User: The target is a MotY N-terminal domain-containing protein from a Gammaproteobacteria bacterium.

Target sequence: MLTKNNTDTLRLRSLLFSMLVIASSSSAAEFEVGEPWKTIEGWQIRVDRSLDNSCFLIRRYPDNSLLQLGYNKPSQSMYIMVGSPSWQSLEAGEKQPITLRFGHAEPRVIQANRVEQYGVPVLVAGLGPYEKLGDFMNEFMLKHSLRVEYPNAAALRLSLKSSFKGVAVLKDCQKRFDKMEPEKD

Starting binder: SIKDLYKALVEAFKKAYKKGDEEARKKLADLAEKIIKNAAKKGDEQLGLYYIGFEEIIAALEEKIKKEKK

Predicted starting complex, target first:
């Protein structure tokens, strides 16, 4: 058995097994993903060191729904997460088309995956590379609400109050951590 | 590590892109989709974000291919 070739194969198998074995759990630590950076007017800005120091903003709502917008630095893209305790009937594993509507703007249809995170069902979707996000970010910063819809499920309406300030702090966070080398595990 | 696997897959896709190897690009995109589905079933947000990001890289390079062929 050749150790060099087997070592590479074992690494790939180990990573795949880790993906399959990682248990979904709802704990206080999962509600505190990332390290805190700043909080402004209801928006928590945090840094995810495991994602090359990608900063994100997150807001929790009184009904236990949530909204997260973050950088995905390894791919130079952004993502959005929305979660609601009312979405218990969604099945994990398959992409779902969801509709995002900022205020009265034209709706956007994107593909999202259901995950279990923060103690509620969460839909996570990539938003595309940095250079294509200007219109999305403008609407997120300037509109007062985000409505999330998909077929046969209750719509979710989220306040974007103070999102302009939240995004400003998010950008400052990412500028700061872009100048720093990633920490070792 | 997850980061090491991500880097290896990104480099493999970039090599397939440079060679014009459409079949290899399709196989790598299919692999990423399977990994995202498995991460979603297990609730692994961190792993899922790496592979969602890989799909974004795929989409950007596939768009460049379309523009270069016009």
């Amino acid at each position: 058995m050749l150790t060099k070739n087997n070592t590479d194969t074992l690494r790939l198998r180990s990573l795949l097994f880790s993906m399959l074995v990682i248990a979904s759990s709802s704990s206080a630590a999962e509600f505190e993903v990332g390290e805190p950076w700043k909080t402004i007017e209801g928006w928590q800005i945090r840094v995810d060191r495991s994602l090359d120091n990608s900063c994100f903003l997150i807001r929790r709502y009184p009904d236990n729904s949530l909204l997260q917008l973050g950088y995905n630095k390894p791919s130079q893209s952004m993502y959005i997460m929305v979660g609601s305790p009312s979405w218990q009937s969604l099945e994990a594993g398959e992409k779902q088309p969801i509709t995002l509507r900022f205020g009265h703007a034209e709706p956007r249809v994107i593909q999202a995956n259901r995950v279990e995170q923060y103690g509620v069902p969460v839909l996570v979707a990539g938003l595309g590379p940095y250079e294509k996000l200007g219109d999305f970010m403008n609407e997120f910063m300037l509109k007062h609400s985000l409505r999330v819809e998909y077929p046969n499920a209750a719509a979710l309406r989220l306040s974007l109050k103070s999102s302009f300030k939240g995004v400003a702090v998010l950008k400052d966070c990412q500028k700061r951590f872009d100048k720093m080398e990633p920490e070792k595990d | 590590s997850i980061k090491d696997l991500y880097k290896a897959l990104v480099e493999a896709f970039k090599k397939a892109y440079k060679k014009g190897d459409e079949e290899a690009r399709k196989k790598l995109a299919d692999l990423a989709e399977k990994i995202i589905k498995n991460a979603a079933k297990k609730g692994d947000e961190q792993l899922g974000l790496y592979y969602i990001g890989f799909e974004e890289i795929i989409a950007a390079l596939e768009e460049k291919i379309k523009k270069e062929k016009k």

Advisor: Every structure and effect on binding described here comes from computation, with no experiment behind it.

User: Does tyrosine in place of the binder's Leu49 leave it binding better or worse than the starting design?

Advisor: Far worse, by prediction. Leu49, on helix 3, packs against the target's Leu51, Tyr79 and Met81, and its backbone hydrogen-bonds to Asn72. With tyrosine, no reliable complex emerges. The ring is probably too bulky for this hydrophobic site.

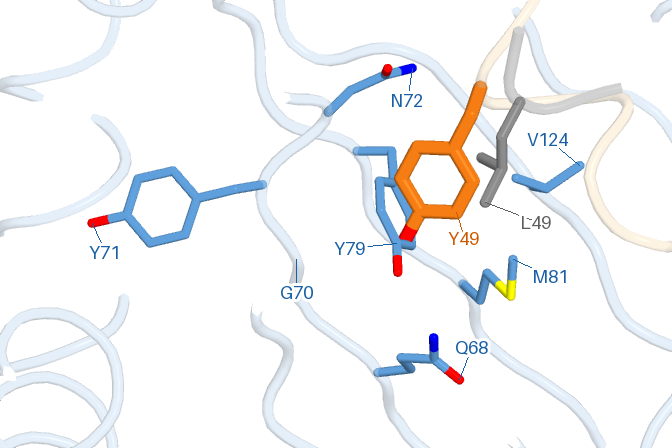
Tyrosine (orange) in place of Leu49 (gray), overlaid on the earlier pose, with target residues including Asn72, Tyr79 and Met81 in blue. In every panel, a dashed line is a polar contact in that particular model; a bond that most other predictions lack is treated as absent in the text.

User: True or false: asparagine in place of Leu49 changes binding very little.

Advisor: False; predicted binding deteriorates sharply, again without a dependable pose. Asparagine is near leucine in size, but its polar amide is presumably a poor partner for the target's Leu51, Tyr79 and Met81.

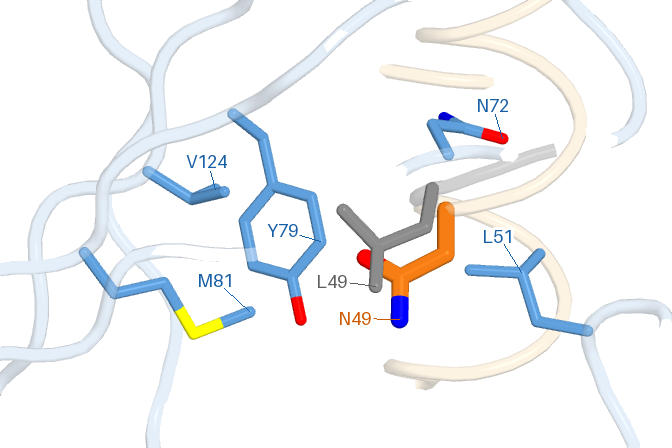
Asparagine in place of Leu49, overlaid near the target's Leu51, Tyr79 and Met81.

User: Were the binder to carry serine in place of Tyr6, how would it fare?

Advisor: Far worse than the running best, the prediction says. From helix 1, Tyr6 rests on the target's Pro74 and hydrogen-bonds to its backbone. The serine variant's placement is uncertain, but such a short side chain probably supplies neither contact.

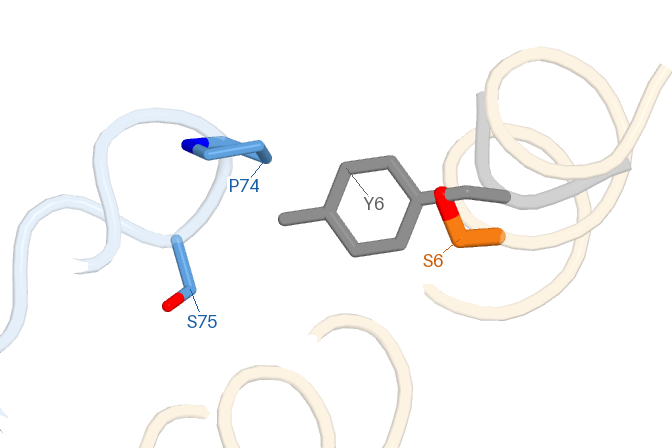
Serine in place of Tyr6, beside the target's Pro74 and Ser75.

User: Statement: tyrosine in place of Ile57 would impair recognition of the target. True?

Advisor: True, recognition is predicted to suffer. Ile57, on helix 3, lies against Ser75 in a target loop. The variant has no trustworthy pose, so crowding by the larger ring is only a guess.

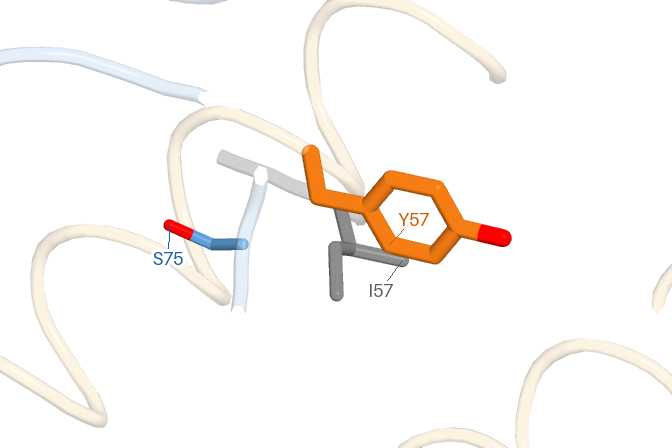
Tyrosine in place of Ile57, beside the target's Ser75.

User: Does tyrosine in place of Gly53 make this a weaker binder?

Advisor: Yes, much weaker in the prediction. Gly53, on helix 3, just grazes the target's Asn72, Ser75 and Ser77, and tyrosine yields no convincing complex. Having no side chain may be what lets the helix sit so close.

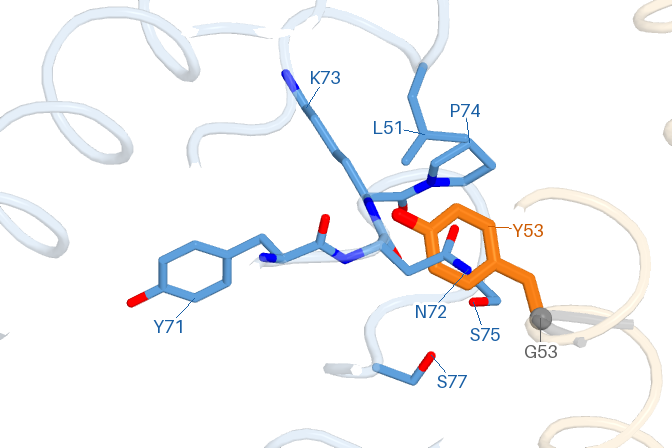
Tyrosine in place of Gly53, overlaid near the target's Asn72, Ser75 and Ser77.

User: Tell me whether lysine in place of Glu56 leaves binding better or worse.

Advisor: Much worse, as computed. Glu56, on helix 3, packs against the target's Ser77 and Gly128 and hydrogen-bonds to the Gly128 backbone. The lysine variant finds no reliable pose. Its long, positive side chain cannot accept hydrogen bonds, which may be the problem.

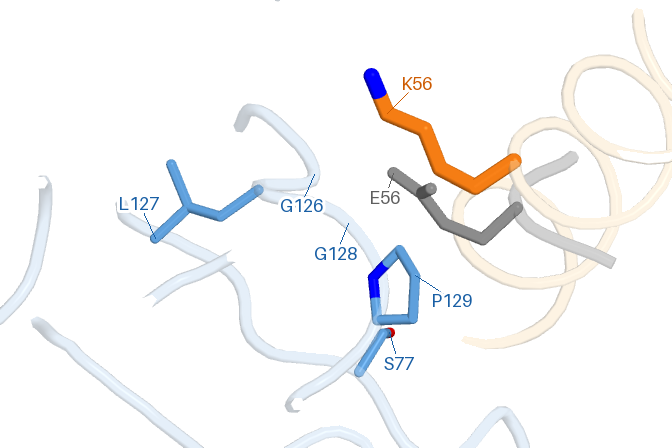
Lysine in place of Glu56, near the target's Ser77 and Gly128.

User: True or false: asparagine in place of Glu56 changes binding very little.

Advisor: True, as predicted. Asn56 gives up the target's Gly128 but keeps packing on Ser77 and adds a hydrogen bond to it. One polar contact seems to substitute for another, with no negative charge required. The starting design remains the running best.

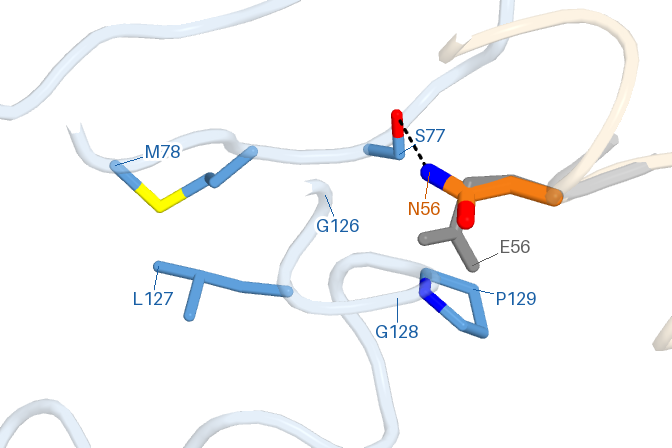
Asparagine in place of Glu56, near the target's Ser77 and Gly128.

User: How would the binder fare with threonine in place of Gln46?

Advisor: Far better than the running best, by prediction. Gln46, on helix 3, hydrogen-bonds to the target's Ser50. Thr46 bonds to Asp48 instead and packs against Ser50 and Leu51, its hydroxyl and methyl plausibly suiting this partly polar, partly greasy patch. Elsewhere, the binder's Ala40 gains contact with the target's Val115, and its Glu45 with Val33 and Gln68, while its Lys41 and Glu56 lose some packing. This change is carried forward.

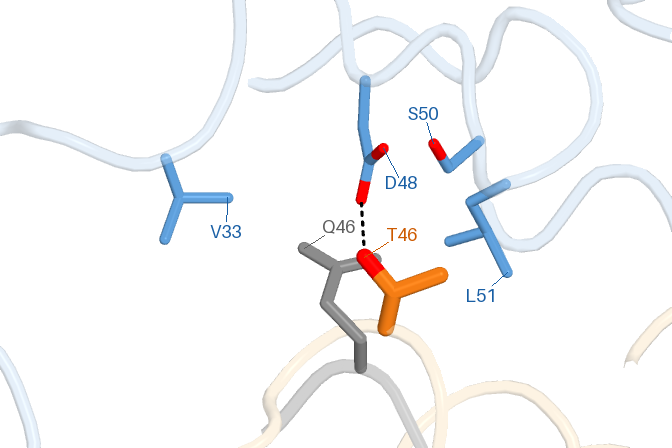
Threonine in place of Gln46, with the target's Asp48, Ser50 and Leu51.

User: Statement: leucine in place of Glu45 would impair recognition. True?

Advisor: Not true; predicted recognition improves. Glu45, on helix 3, packs on the target's Val33 and Met81 and hydrogen-bonds to Gln68 and Tyr118. Leu45 loses those bonds but extends the packing to Gln117 and Val124, and its backbone bonds to Gln117. Although the binder's Leu49 loses contact with Met81, this largely hydrophobic site appears to prefer leucine to a charge. The running best now carries Thr46 and Leu45.

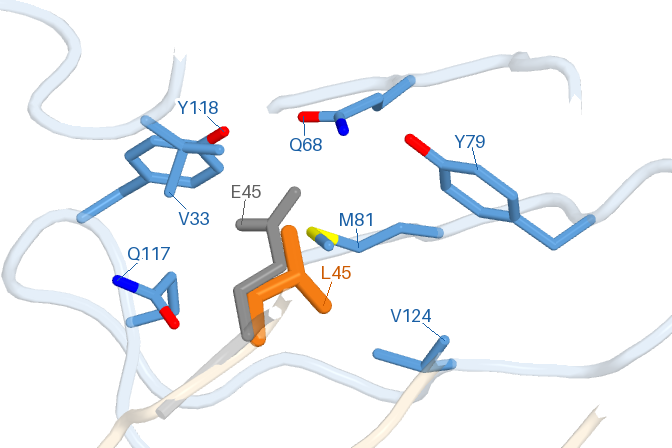
Leucine in place of Glu45, among the target's Val33, Met81, Gln117 and Val124.

User: Does glutamate in place of Ala40 make it a weaker binder?

Advisor: Yes, it is predicted to be weaker. Ala40, on helix 2, packs on the target's Val115 and forms a backbone-to-backbone hydrogen bond with Glu116. Glu40 keeps Val115, touches Arg114 and bonds to the Gly93 backbone, but loses the Glu116 bond. Fitting a larger, charged group here may cost more than the new contacts return.

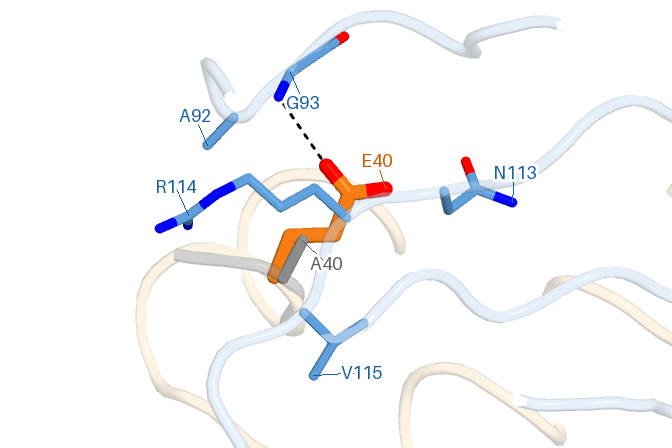
Glutamate in place of Ala40, with the earlier binder overlaid on the new pose, near the target's Gly93, Arg114 and Val115.

User: Does valine in place of Tyr50 leave binding better or worse?

Advisor: Far worse, in the prediction. The binder's Tyr50, on helix 3, packs against the target's Leu51 and Pro74 and hydrogen-bonds to the backbone of its Ser50. Valine only brushes Leu51, apparently lacking the reach. The binder's Tyr6 and Leu45 also lose their hydrogen bonds to the target.

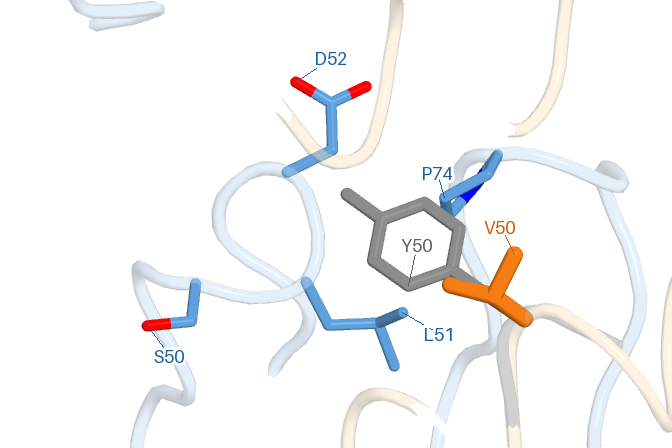
Valine in place of Tyr50, near the target's Ser50, Leu51 and Pro74.

User: True or false: glutamine in place of Glu56 changes binding very little.

Advisor: True; computed binding holds steady. In the running best, Glu56 packs on the target's Gly126 and bonds to the backbones of Leu127 and Gly128. Gln56 keeps Gly126 and the Gly128 bond, loses Leu127 and touches Ser77, while gains and losses elsewhere seem to balance. A neutral amide again suffices, though Glu56 stays.

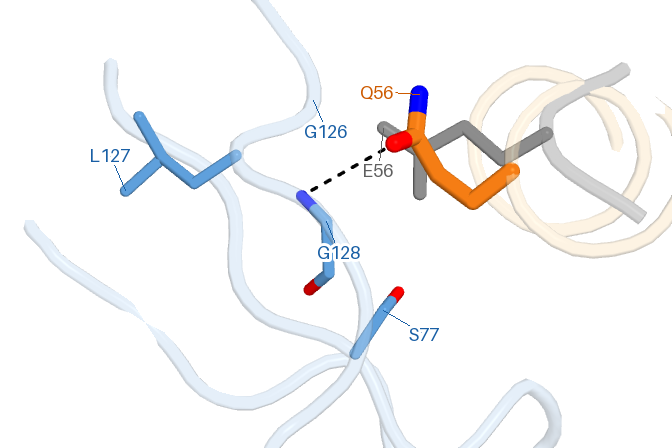
Glutamine in place of Glu56, with the target's Ser77, Gly126, Leu127 and Gly128.

User: Were the binder to carry serine in place of Gly53, how would it fare?

Advisor: It is expected to fare far worse. Where glycine skims the target's Asn72 and Ser75, serine hydrogen-bonds to both. Yet the binder's Ala40 loses Val115 and Glu116, and its Glu56 loses Gly126. As with tyrosine, lack of room is a plausible cause: even a small side chain may unseat the helix.

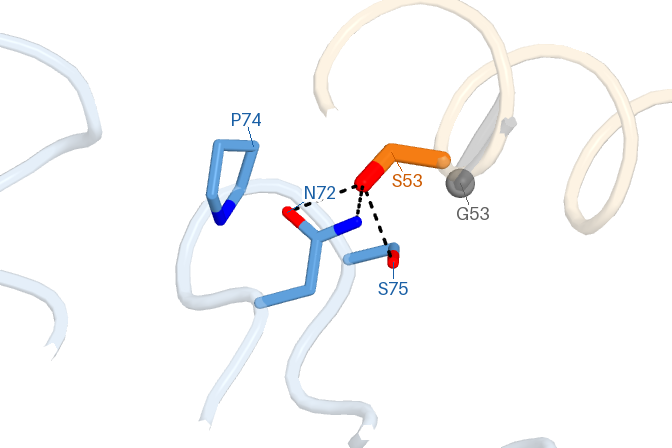
Serine in place of Gly53, beside the target's Asn72, Pro74 and Ser75.

User: Statement: valine in place of Ile36 would impair recognition. True?

Advisor: Not true; predicted recognition stays about level. Ile36, on helix 2, packs on the target's Asn113, which the shorter valine hardly reaches. The binder's Ala40 contacts and Leu45's bond to Gln117 also disappear, suggesting that none of these is decisive. Ile36 is retained.

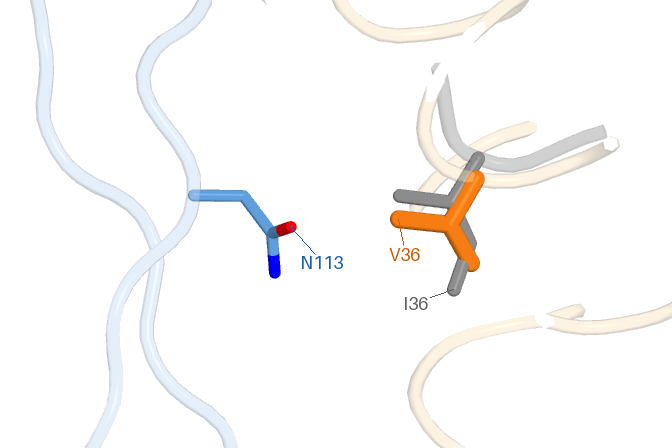
Valine in place of Ile36, beside the target's Asn113.

User: Does threonine in place of Leu49 make it a weaker binder?

Advisor: Yes, far weaker by prediction. Thr49 keeps leucine's packing on the target's Leu51 and Tyr79 and the backbone bond to Asn72, even adding packing on Asn72. The binder's Ala40 and Leu45 lose backbone bonds, but they do so with Val36 too, so the contacts do not explain the drop. Smaller, more polar threonine may simply fill the site poorly.

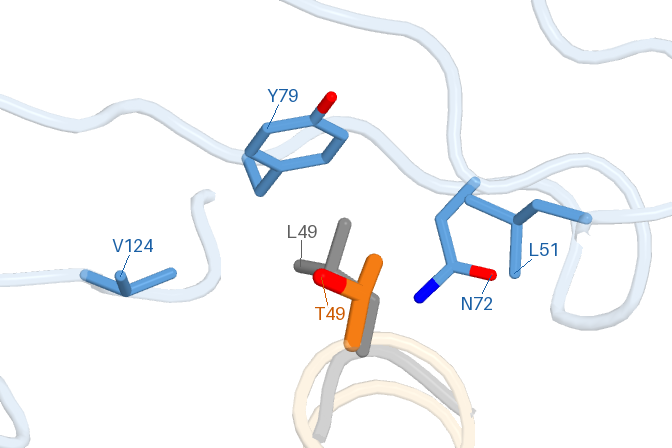
Threonine in place of Leu49, with the target's Leu51, Asn72 and Tyr79.

User: Which design is best overall, and what does this target want?

Advisor: The best carries threonine in place of Gln46 and leucine in place of Glu45. It is predicted to bind far better than the start, with a confidently modelled interface.

Final binder: SIKDLYKALVEAFKKAYKKGDEEARKKLADLAEKIIKNAAKKGDLTLGLYYIGFEEIIAALEEKIKKEKK

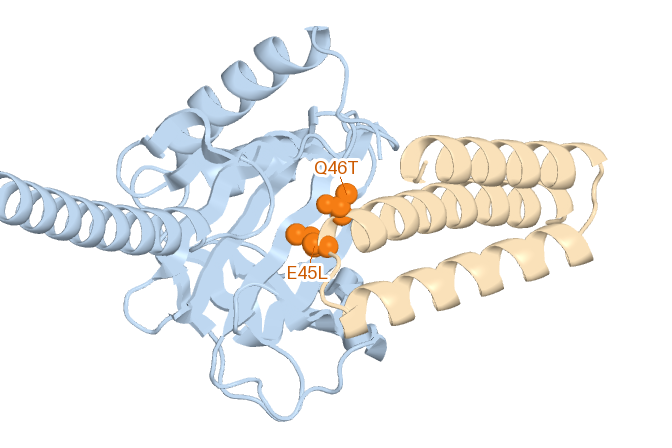
The final complex, with the target pale blue, the binder pale orange and the changed side chains as orange spheres.

The predictions favor an interface centered on the binder's helix 3. They favor leucine at 45, against the target's Val33, Met81 and Val124; leucine at 49, against Leu51 and Tyr79; and threonine at 46, bonding to Asp48. Tyrosines at binder positions 6 and 50 pack on the target's Pro74 and reach its backbone, while glycine at 53 seems to permit a close approach. Position 56 takes a polar hydrogen-bond acceptor, whether glutamate, glutamine or asparagine, and 36 tolerates isoleucine or valine.

The predictions argue against bulky or polar replacements at 49, short side chains at 6 and 50, even a small side chain at 53, lysine at 56, tyrosine at 57 and glutamate at 40. Here, close fit appears to count for more than extra hydrogen bonds.